User: The target is RnfC, an electron transport complex subunit from Clostridia.

Target sequence: MTEMTGVVRKVRLMLSQHIGAPAVPVVREGDLVEKGQMIAEPAQGLSVAIHASVSGRVVEVTEKYVIIYNSSE

Starting nanobody, numbered sequentially: QVQLQESGGGLVQAGGSLRLSCAASGSIFSIGDMDWDRQAPGKQRELVATITSSGNTIYADSVKGRFTISRDNAKNTVYLQMNSLKPEDTAVYYCNAFIEGTNGDPREYWGQGTQVTVSS

Folding the sequences together gives this model.
């Protein structure tokens, strides 16, 4: 049985999960977010919102993804 | 196709320095964030440092002030300058990068790891 003992420190949240338009970020680099907080809203047409899977600081926002660091920095 | 290759590991006395390199090769369209992780025997793998595509850096508390991550986008290479090394820095260091190849969806790639051993 494989045991996972690591602590998740960084996540990359992809803005597009379908062939529709990518979600539109509503956060900026440097923002603090909480787990469950919306970080991108649906674009026009077929699109879905994206929510933070961890609490932390937004460290990069690109056309394709948002990176959150779950920090004690 | 796309490959990551670490180098620069070895044996060093406490207080010394090492510089790790990790070169990405193959048919690469773009490279996103690049990381160094480490794993010591009996311990969890931990993130040591990240550098984003825009150059933002993140360091684990245990290495802040002693280690510096940098990247050379022209060479598709990430570096880890490790100064003031301590025995607790002994680990296998792994390179990781989020890479979009020219013929595929972007994904993470991992190197095979390079051993760093710090003797007291």
């Amino acid at each position: 049985m494989t045991e996972m003992t690591g602590v998740v420190r960084k996540v990359r949240l992809m803005l597009s999960q379908h062939i529709g338009a990518p979600a539109v970020p509503v956060v900026r680099e440097g923002d603090l977010v909480e787990k469950g907080q919306m970080i991108a809203e649906p674009a026009q047409g077929l699109s879905v919102a994206i929510h933070a899977s961890v609490s932390g600081r937004v460290v990069e926002v690109t056309e394709k993804y948002v990176i959150i660091y779950n920090s004690s920095e | 196709q796309v490959q990551l290759q670490e180098s620069g590991g070895g044996l060093v006395q406490a207080g010394g320095s090492l510089r790790l390199s990790c070169a990405a090769s193959g048919s690469i369209f773009s490279i996103g964030d690049m990381d160094w992780d480490r794993q010591a025997p009996g311990k969890q793998r931990e993130l040591v440092a990240t550098i984003t595509s825009s150059g933002n850096t993140i360091y684990a508390d245990s290495v802040k002030g002693r280690f510096t991550i940098s990247r050379d986008n022209a060479k598709n290479t990430v570096y880890l300058q490790m100064n003031s090394l301590k025995p607790e820095d002994t680990a296998v260091y792994y390179c990781n990068a989020f890479i979009e190849g020219t013929n595929g969806d972007p994904r993470e790639y991992w190197g095979q790891g390079t051993q760093v051993t710090v003797s007291s």

Nothing here is measured, as all structures and outcomes are computer predictions. What does D35Y/F98Y do to the nanobody?

Advisor: It ranks far worse, so the starting design remains the baseline. D35 in CDR1 forms a salt bridge with target K10, while F98 in CDR3 rests against target R12, M14 and Y65. With the tyrosines in, no reliable binding pose emerges. Losing the charge opposite K10 is a plausible cause, but the added hydroxyl at 98 could also matter.

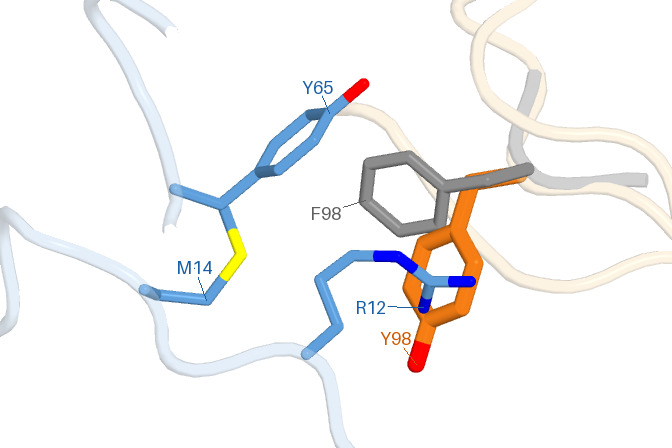
F98Y, overlaid on the earlier pose, is shown with target R12, M14 and Y65, the old side chain in gray, the new in orange and the target in blue. In every panel, a dashed line is a polar contact in that particular model; the description keeps to bonds found in a majority of the models.

User: What about G101D in CDR3?

Advisor: The ranking is about the same, and the baseline stays. Neither glycine nor aspartate makes lasting contact with the target, so the new charge apparently has no partner.

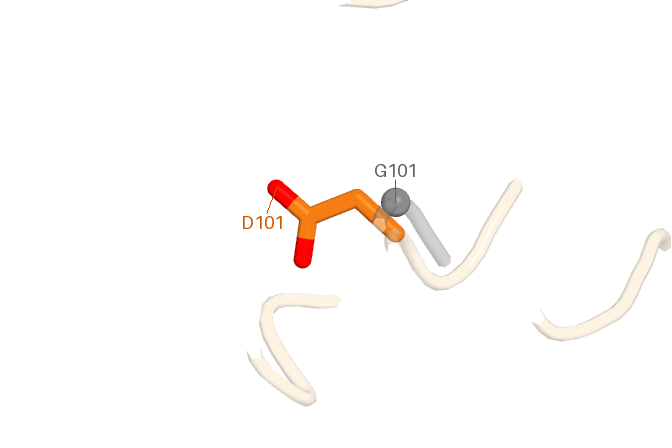
G101D is shown, with no target residue near enough to draw.

User: How does F29R/T50F fare?

Advisor: It is a better predicted binder and becomes the baseline. Position 29 in CDR1 stays off the target with either side chain. In CDR2, T50 touches only target K10, whereas F50 also reaches V59, I67 and Y69. A phenyl ring suits these nonpolar surfaces and the hydrocarbon stem of the lysine. That is the likelier source of the gain, though the swaps are not tested separately.

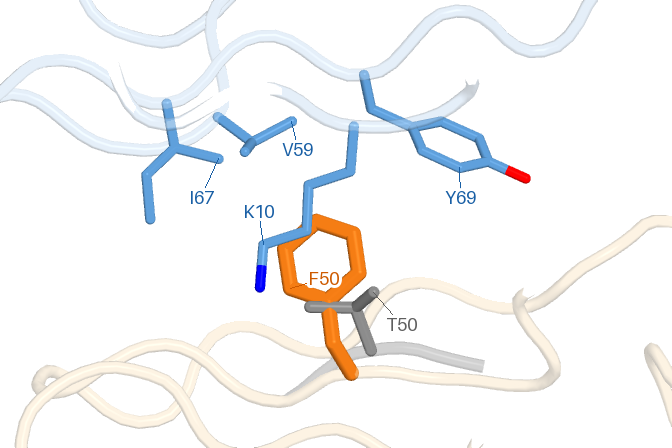
T50F is shown with target K10, V59, I67 and Y69.

User: And N103R?

Advisor: It ranks about level with the baseline and is not kept. This CDR3 position has no steady hold on the target as asparagine or as arginine.

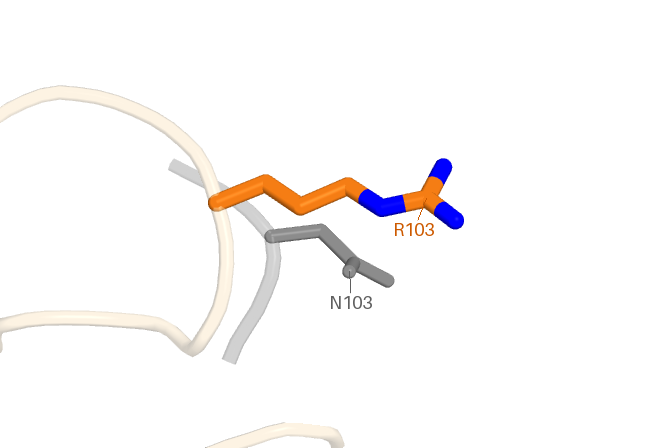
N103R is shown, with no target residue in drawing range.

User: What happens with T52H/N56Q in CDR2?

Advisor: The design is a much poorer predicted binder and is dropped. In the baseline, T52 lies against target E60, and N56 hydrogen-bonds to target E29 and the backbone of V59. The variant cannot be placed with confidence. Histidine may be too bulky, or the longer glutamine may misplace its amide.

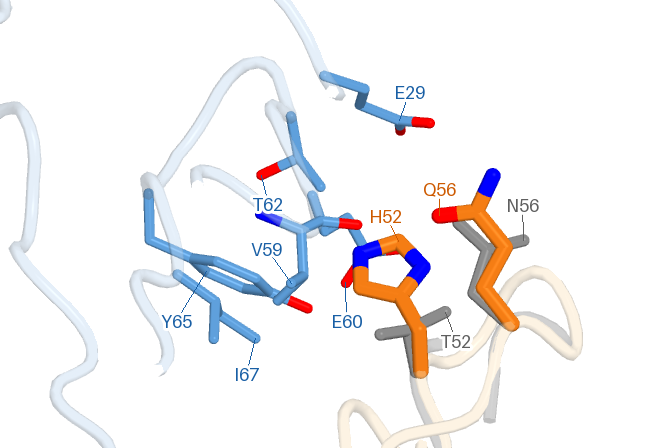
T52H/N56Q, overlaid on the earlier pose, is shown with target E29, V59, E60, T62, Y65 and I67.

User: What about T52I/S53T in the same loop?

Advisor: The ranking hardly moves, so the baseline holds. I52 still leans on target E60, and T53 preserves serine's backbone and side-chain hydrogen bonds to E60 while adding some packing. Elsewhere, binder S54 loses its backbone bond to E60, N56 its bond to target V59, and E108 its salt bridge with target R12. Binder D33 also comes close to the like-charged E60. These branched side chains seem tolerated without any net benefit.

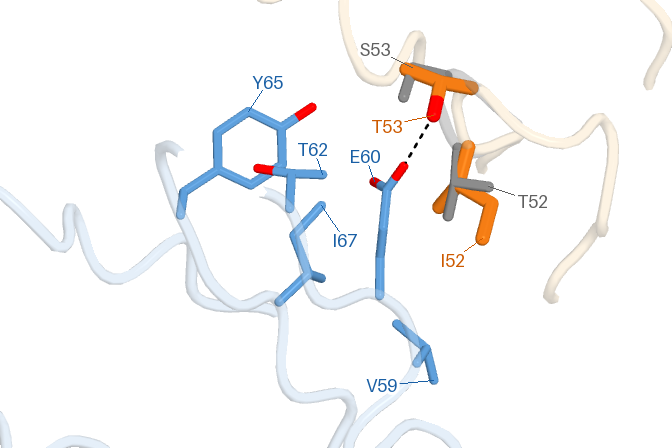
T52I/S53T is shown with target V59, E60, T62, Y65 and I67.

User: How does D33F/S53H compare?

Advisor: It ranks far worse and is discarded. D33 in CDR1 makes salt bridges with target K10 and R12 and touches I67, while S53 hydrogen-bonds to target E60. After the swaps, the model finds no convincing pose. Phenylalanine cannot pair with those positive charges, and histidine may fit poorly in serine's place.

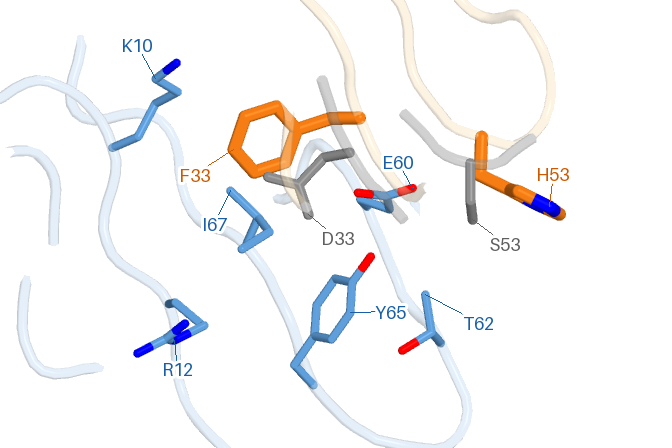
D33F/S53H is shown with target K10, R12, E60, T62, Y65 and I67.

User: And D33W/S53N?

Advisor: This is also a far poorer predicted binder, and the baseline is unchanged. No dependable pose replaces the contacts of D33 with target K10 and R12 or of S53 with target E60. Asparagine can still hydrogen-bond, so suspicion falls on the large, uncharged tryptophan, although neither swap is isolated.

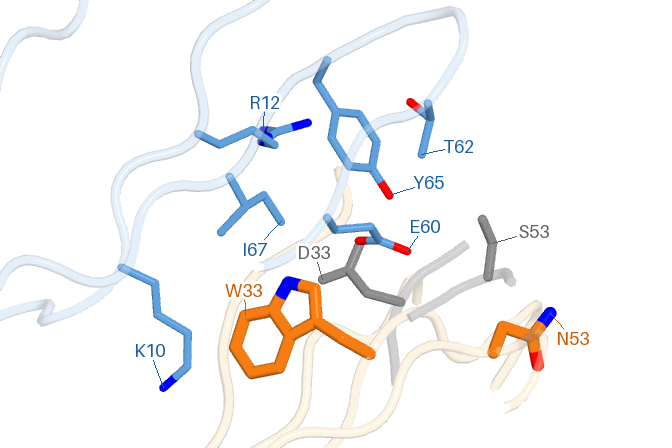
D33W/S53N is shown with target K10, R12, E60, T62, Y65 and I67.

User: What does F50Y/T52F do?

Advisor: It ranks well below the baseline, which stays. F50 normally covers target K10, V59, I67 and Y69, with T52 nearby against E60, but this variant's placement is uncertain. Both side chains grow, so crowding under CDR2 is a reasonable guess.

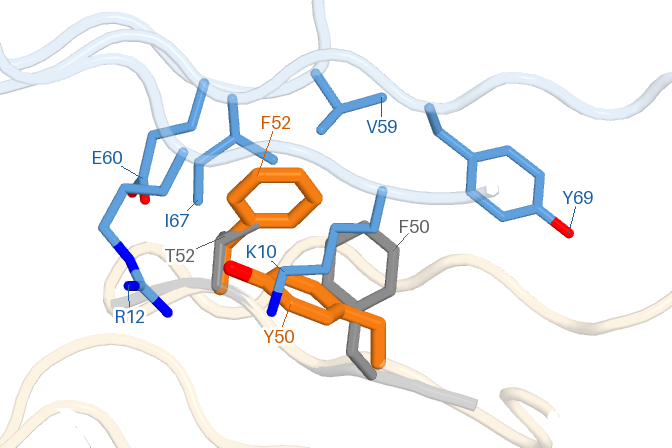
F50Y/T52F, overlaid on the earlier pose, is shown with target K10, R12, V59, E60, I67 and Y69.

User: What about D33N/E100R?

Advisor: Predicted binding is much poorer, and neither swap is kept. The baseline pairs D33 with target K10 and R12, and E100 in CDR3 with target K64. Neutralizing one acid and making the other positive leaves no trustworthy pose, probably because the nanobody no longer complements these basic residues.

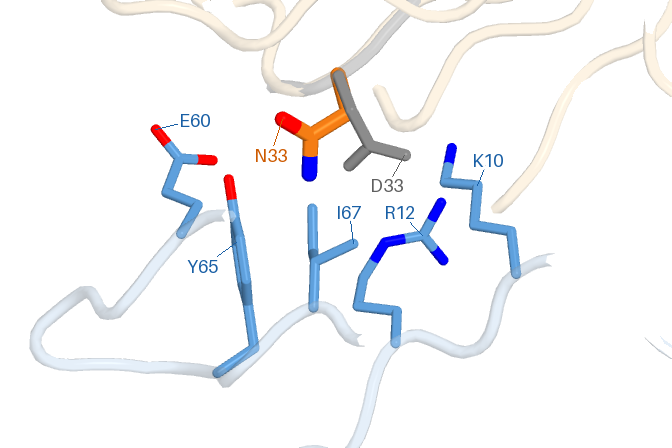
D33N, overlaid on the earlier pose, is shown with target K10, R12, E60, Y65 and I67.

User: How does G32P/S53D fare?

Advisor: It ranks far worse, leaving the baseline in place. In CDR1, P32 packs against target Y65, which glycine only grazes, and binder T52 gains a hydrogen bond to target E60. However, D53 loses serine's hydrogen bonds to E60 and scarcely reaches it. Binder F98 also leaves target M14 and Y65, and E108 loses its salt bridge with R12. The short acid may sit badly beside E60, or proline may distort CDR1.

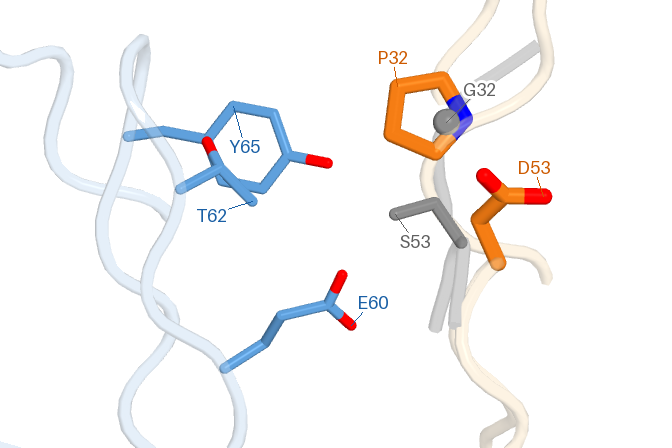
G32P/S53D is shown with target E60, T62 and Y65.

User: And F50T/I58T in CDR2?

Advisor: The result is a much poorer predicted binder, so F50 and I58 stay. Each threonine touches only target Y69, giving up the reach of F50 to K10, V59 and I67 and of I58 to V59. Binder L47, in the framework, also loses Y69, S54 loses its backbone bond to target E60, and D33 approaches that acid. Small polar side chains seem unable to cover this hydrophobic patch.

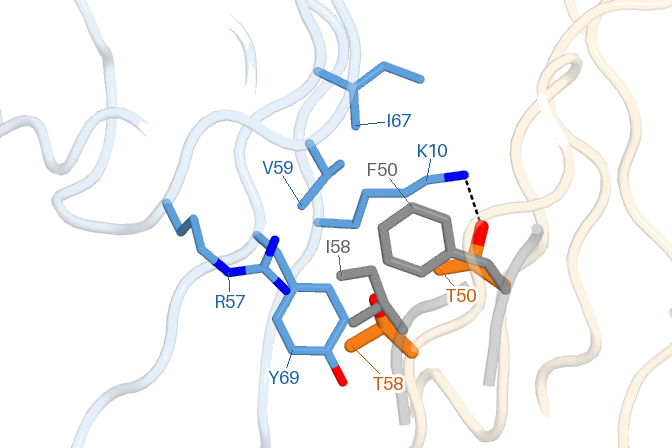
F50T/I58T is shown with target K10, R57, V59, I67 and Y69.

User: What does T52V do?

Advisor: It ranks better and is the new baseline. Valine has threonine's shape with a methyl replacing the hydroxyl. It keeps the packing on target E60 and here adds V59, although binder N56 loses its bond to the V59 backbone. A compact nonpolar group seems to suit this spot. The larger isoleucine brings no gain when paired with S53T, so size may matter too.

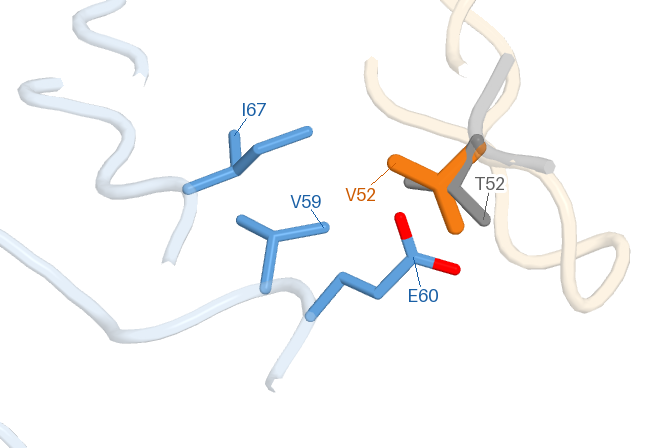
T52V is shown with target V59, E60 and I67.

User: What about G32Y/Y59G?

Advisor: This is a better predicted binder, and both swaps join the baseline. Where G32 only brushes target Y65, the ring of Y32 lies against K64 and Y65. Binder S53 gains a hydrogen bond to Y65, while E100 loses its salt bridge with K64. Binder position 59, in CDR2, has only marginal contact with target Y69 before and after. The new aromatic packing probably explains the gain, but a contribution from Y59G cannot be excluded.

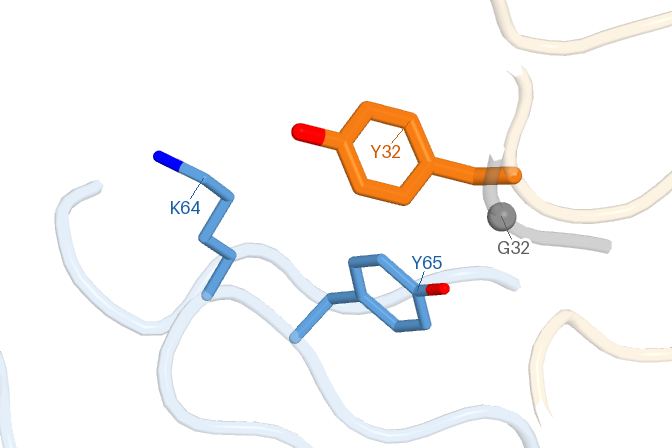
G32Y is shown with target K64 and Y65.

User: How does F50Y fare by itself?

Advisor: It ranks far worse, so F50 stays. The ring's fit against target K10, V59, I67 and Y69 gives way to a pose too uncertain to interpret. Only a hydroxyl is added, which suggests the patch lacks either room or a hydrogen-bond partner for it. This swap could also account for the F50Y/T52F result.

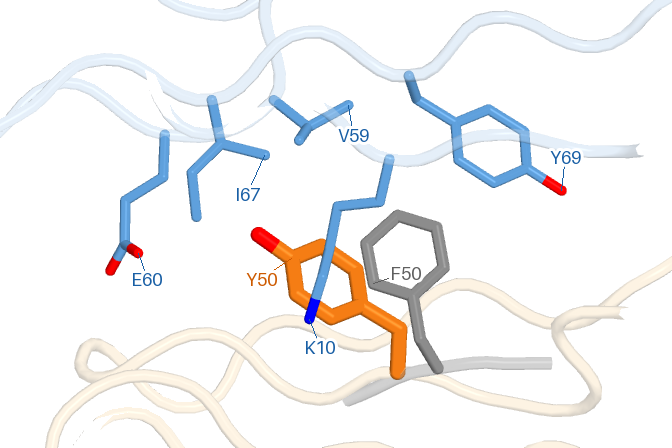
F50Y is shown with target K10, V59, E60, I67 and Y69.

User: And D33N alone?

Advisor: It is a far poorer predicted binder, and D33 is retained. N33 still touches target I67 and hydrogen-bonds to R12, but the salt bridges with K10 and R12 are gone, as is the packing of binder positions 33 and 35 on K10. Asparagine is nearly the same size as aspartate, so the charge appears to be what counts. That fits every earlier design that replaces D33.

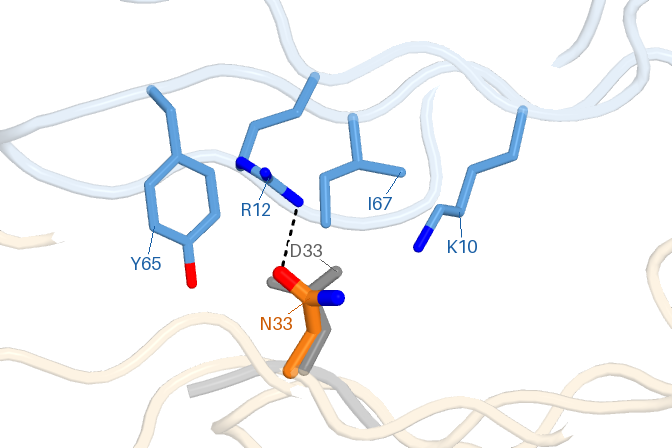
D33N is shown with target K10, R12, Y65 and I67.

User: What happens with S53E?

Advisor: It ranks about the same, and the baseline keeps serine. E53 holds the backbone hydrogen bond to target E60 but loses the side-chain bonds to E60 and Y65, and puts a like charge near E60. Binder V52 regains contact with target V59, which it lacks in the current baseline. The contacts do not fully explain this tolerance, but it means charge at 53 alone is unlikely to explain G32P/S53D.

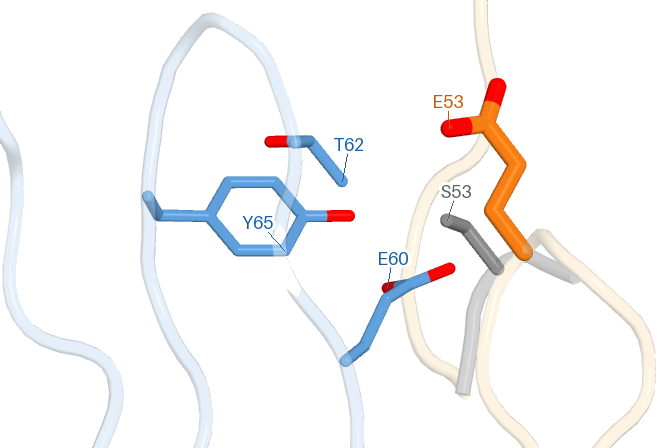
S53E is shown with target E60, T62 and Y65.

User: Which design is best overall?

Advisor: The one carrying F29R/G32Y/T50F/T52V/Y59G. It ranks far better than the start, and its interface is predicted with confidence.

Final sequence: QVQLQESGGGLVQAGGSLRLSCAASGSIRSIYDMDWDRQAPGKQRELVAFIVSSGNTIGADSVKGRFTISRDNAKNTVYLQMNSLKPEDTAVYYCNAFIEGTNGDPREYWGQGTQVTVSS

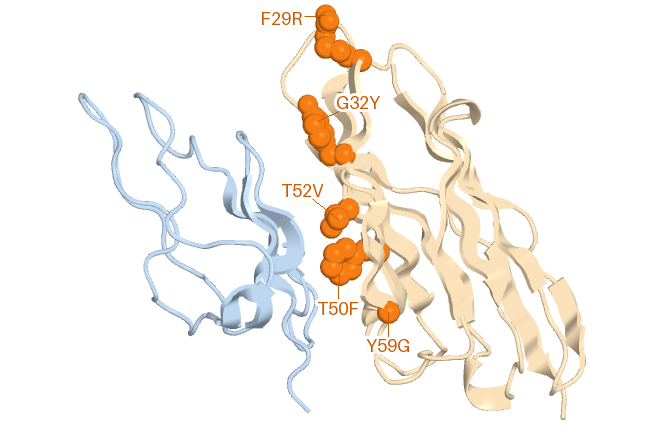
The whole final complex is shown with the target in pale blue, the binder in pale orange and the side chains that differ from the start as orange spheres.

User: What does this target want from a binder?

Advisor: The predictions favor acids facing target K10 and R12. Binder D33 has the clearest support, with D35 also pairing with K10 and E108 with R12. They also favor nonpolar cover for target V59, I67 and Y69, supplied by F50 and I58, with L47 adjoining Y69 and a compact V52 against E60.

Aromatic rings appear to suit the area around target Y65, where binder Y32 also meets K64 and F98 meets R12 and M14. Binder S53 and S54 hydrogen-bond to target E60, and N56 to E29, though the backbone bond at 53 may matter more than its serine side chain.

The predictions argue against removing the charge at binder position 33 or adding a hydroxyl to F50. Less certainly, since the swaps come in pairs, they disfavor rings at 52 or 53, threonines at 50 and 58, and replacing D35. New charges at 101 or 103, away from the target, bring no predicted benefit.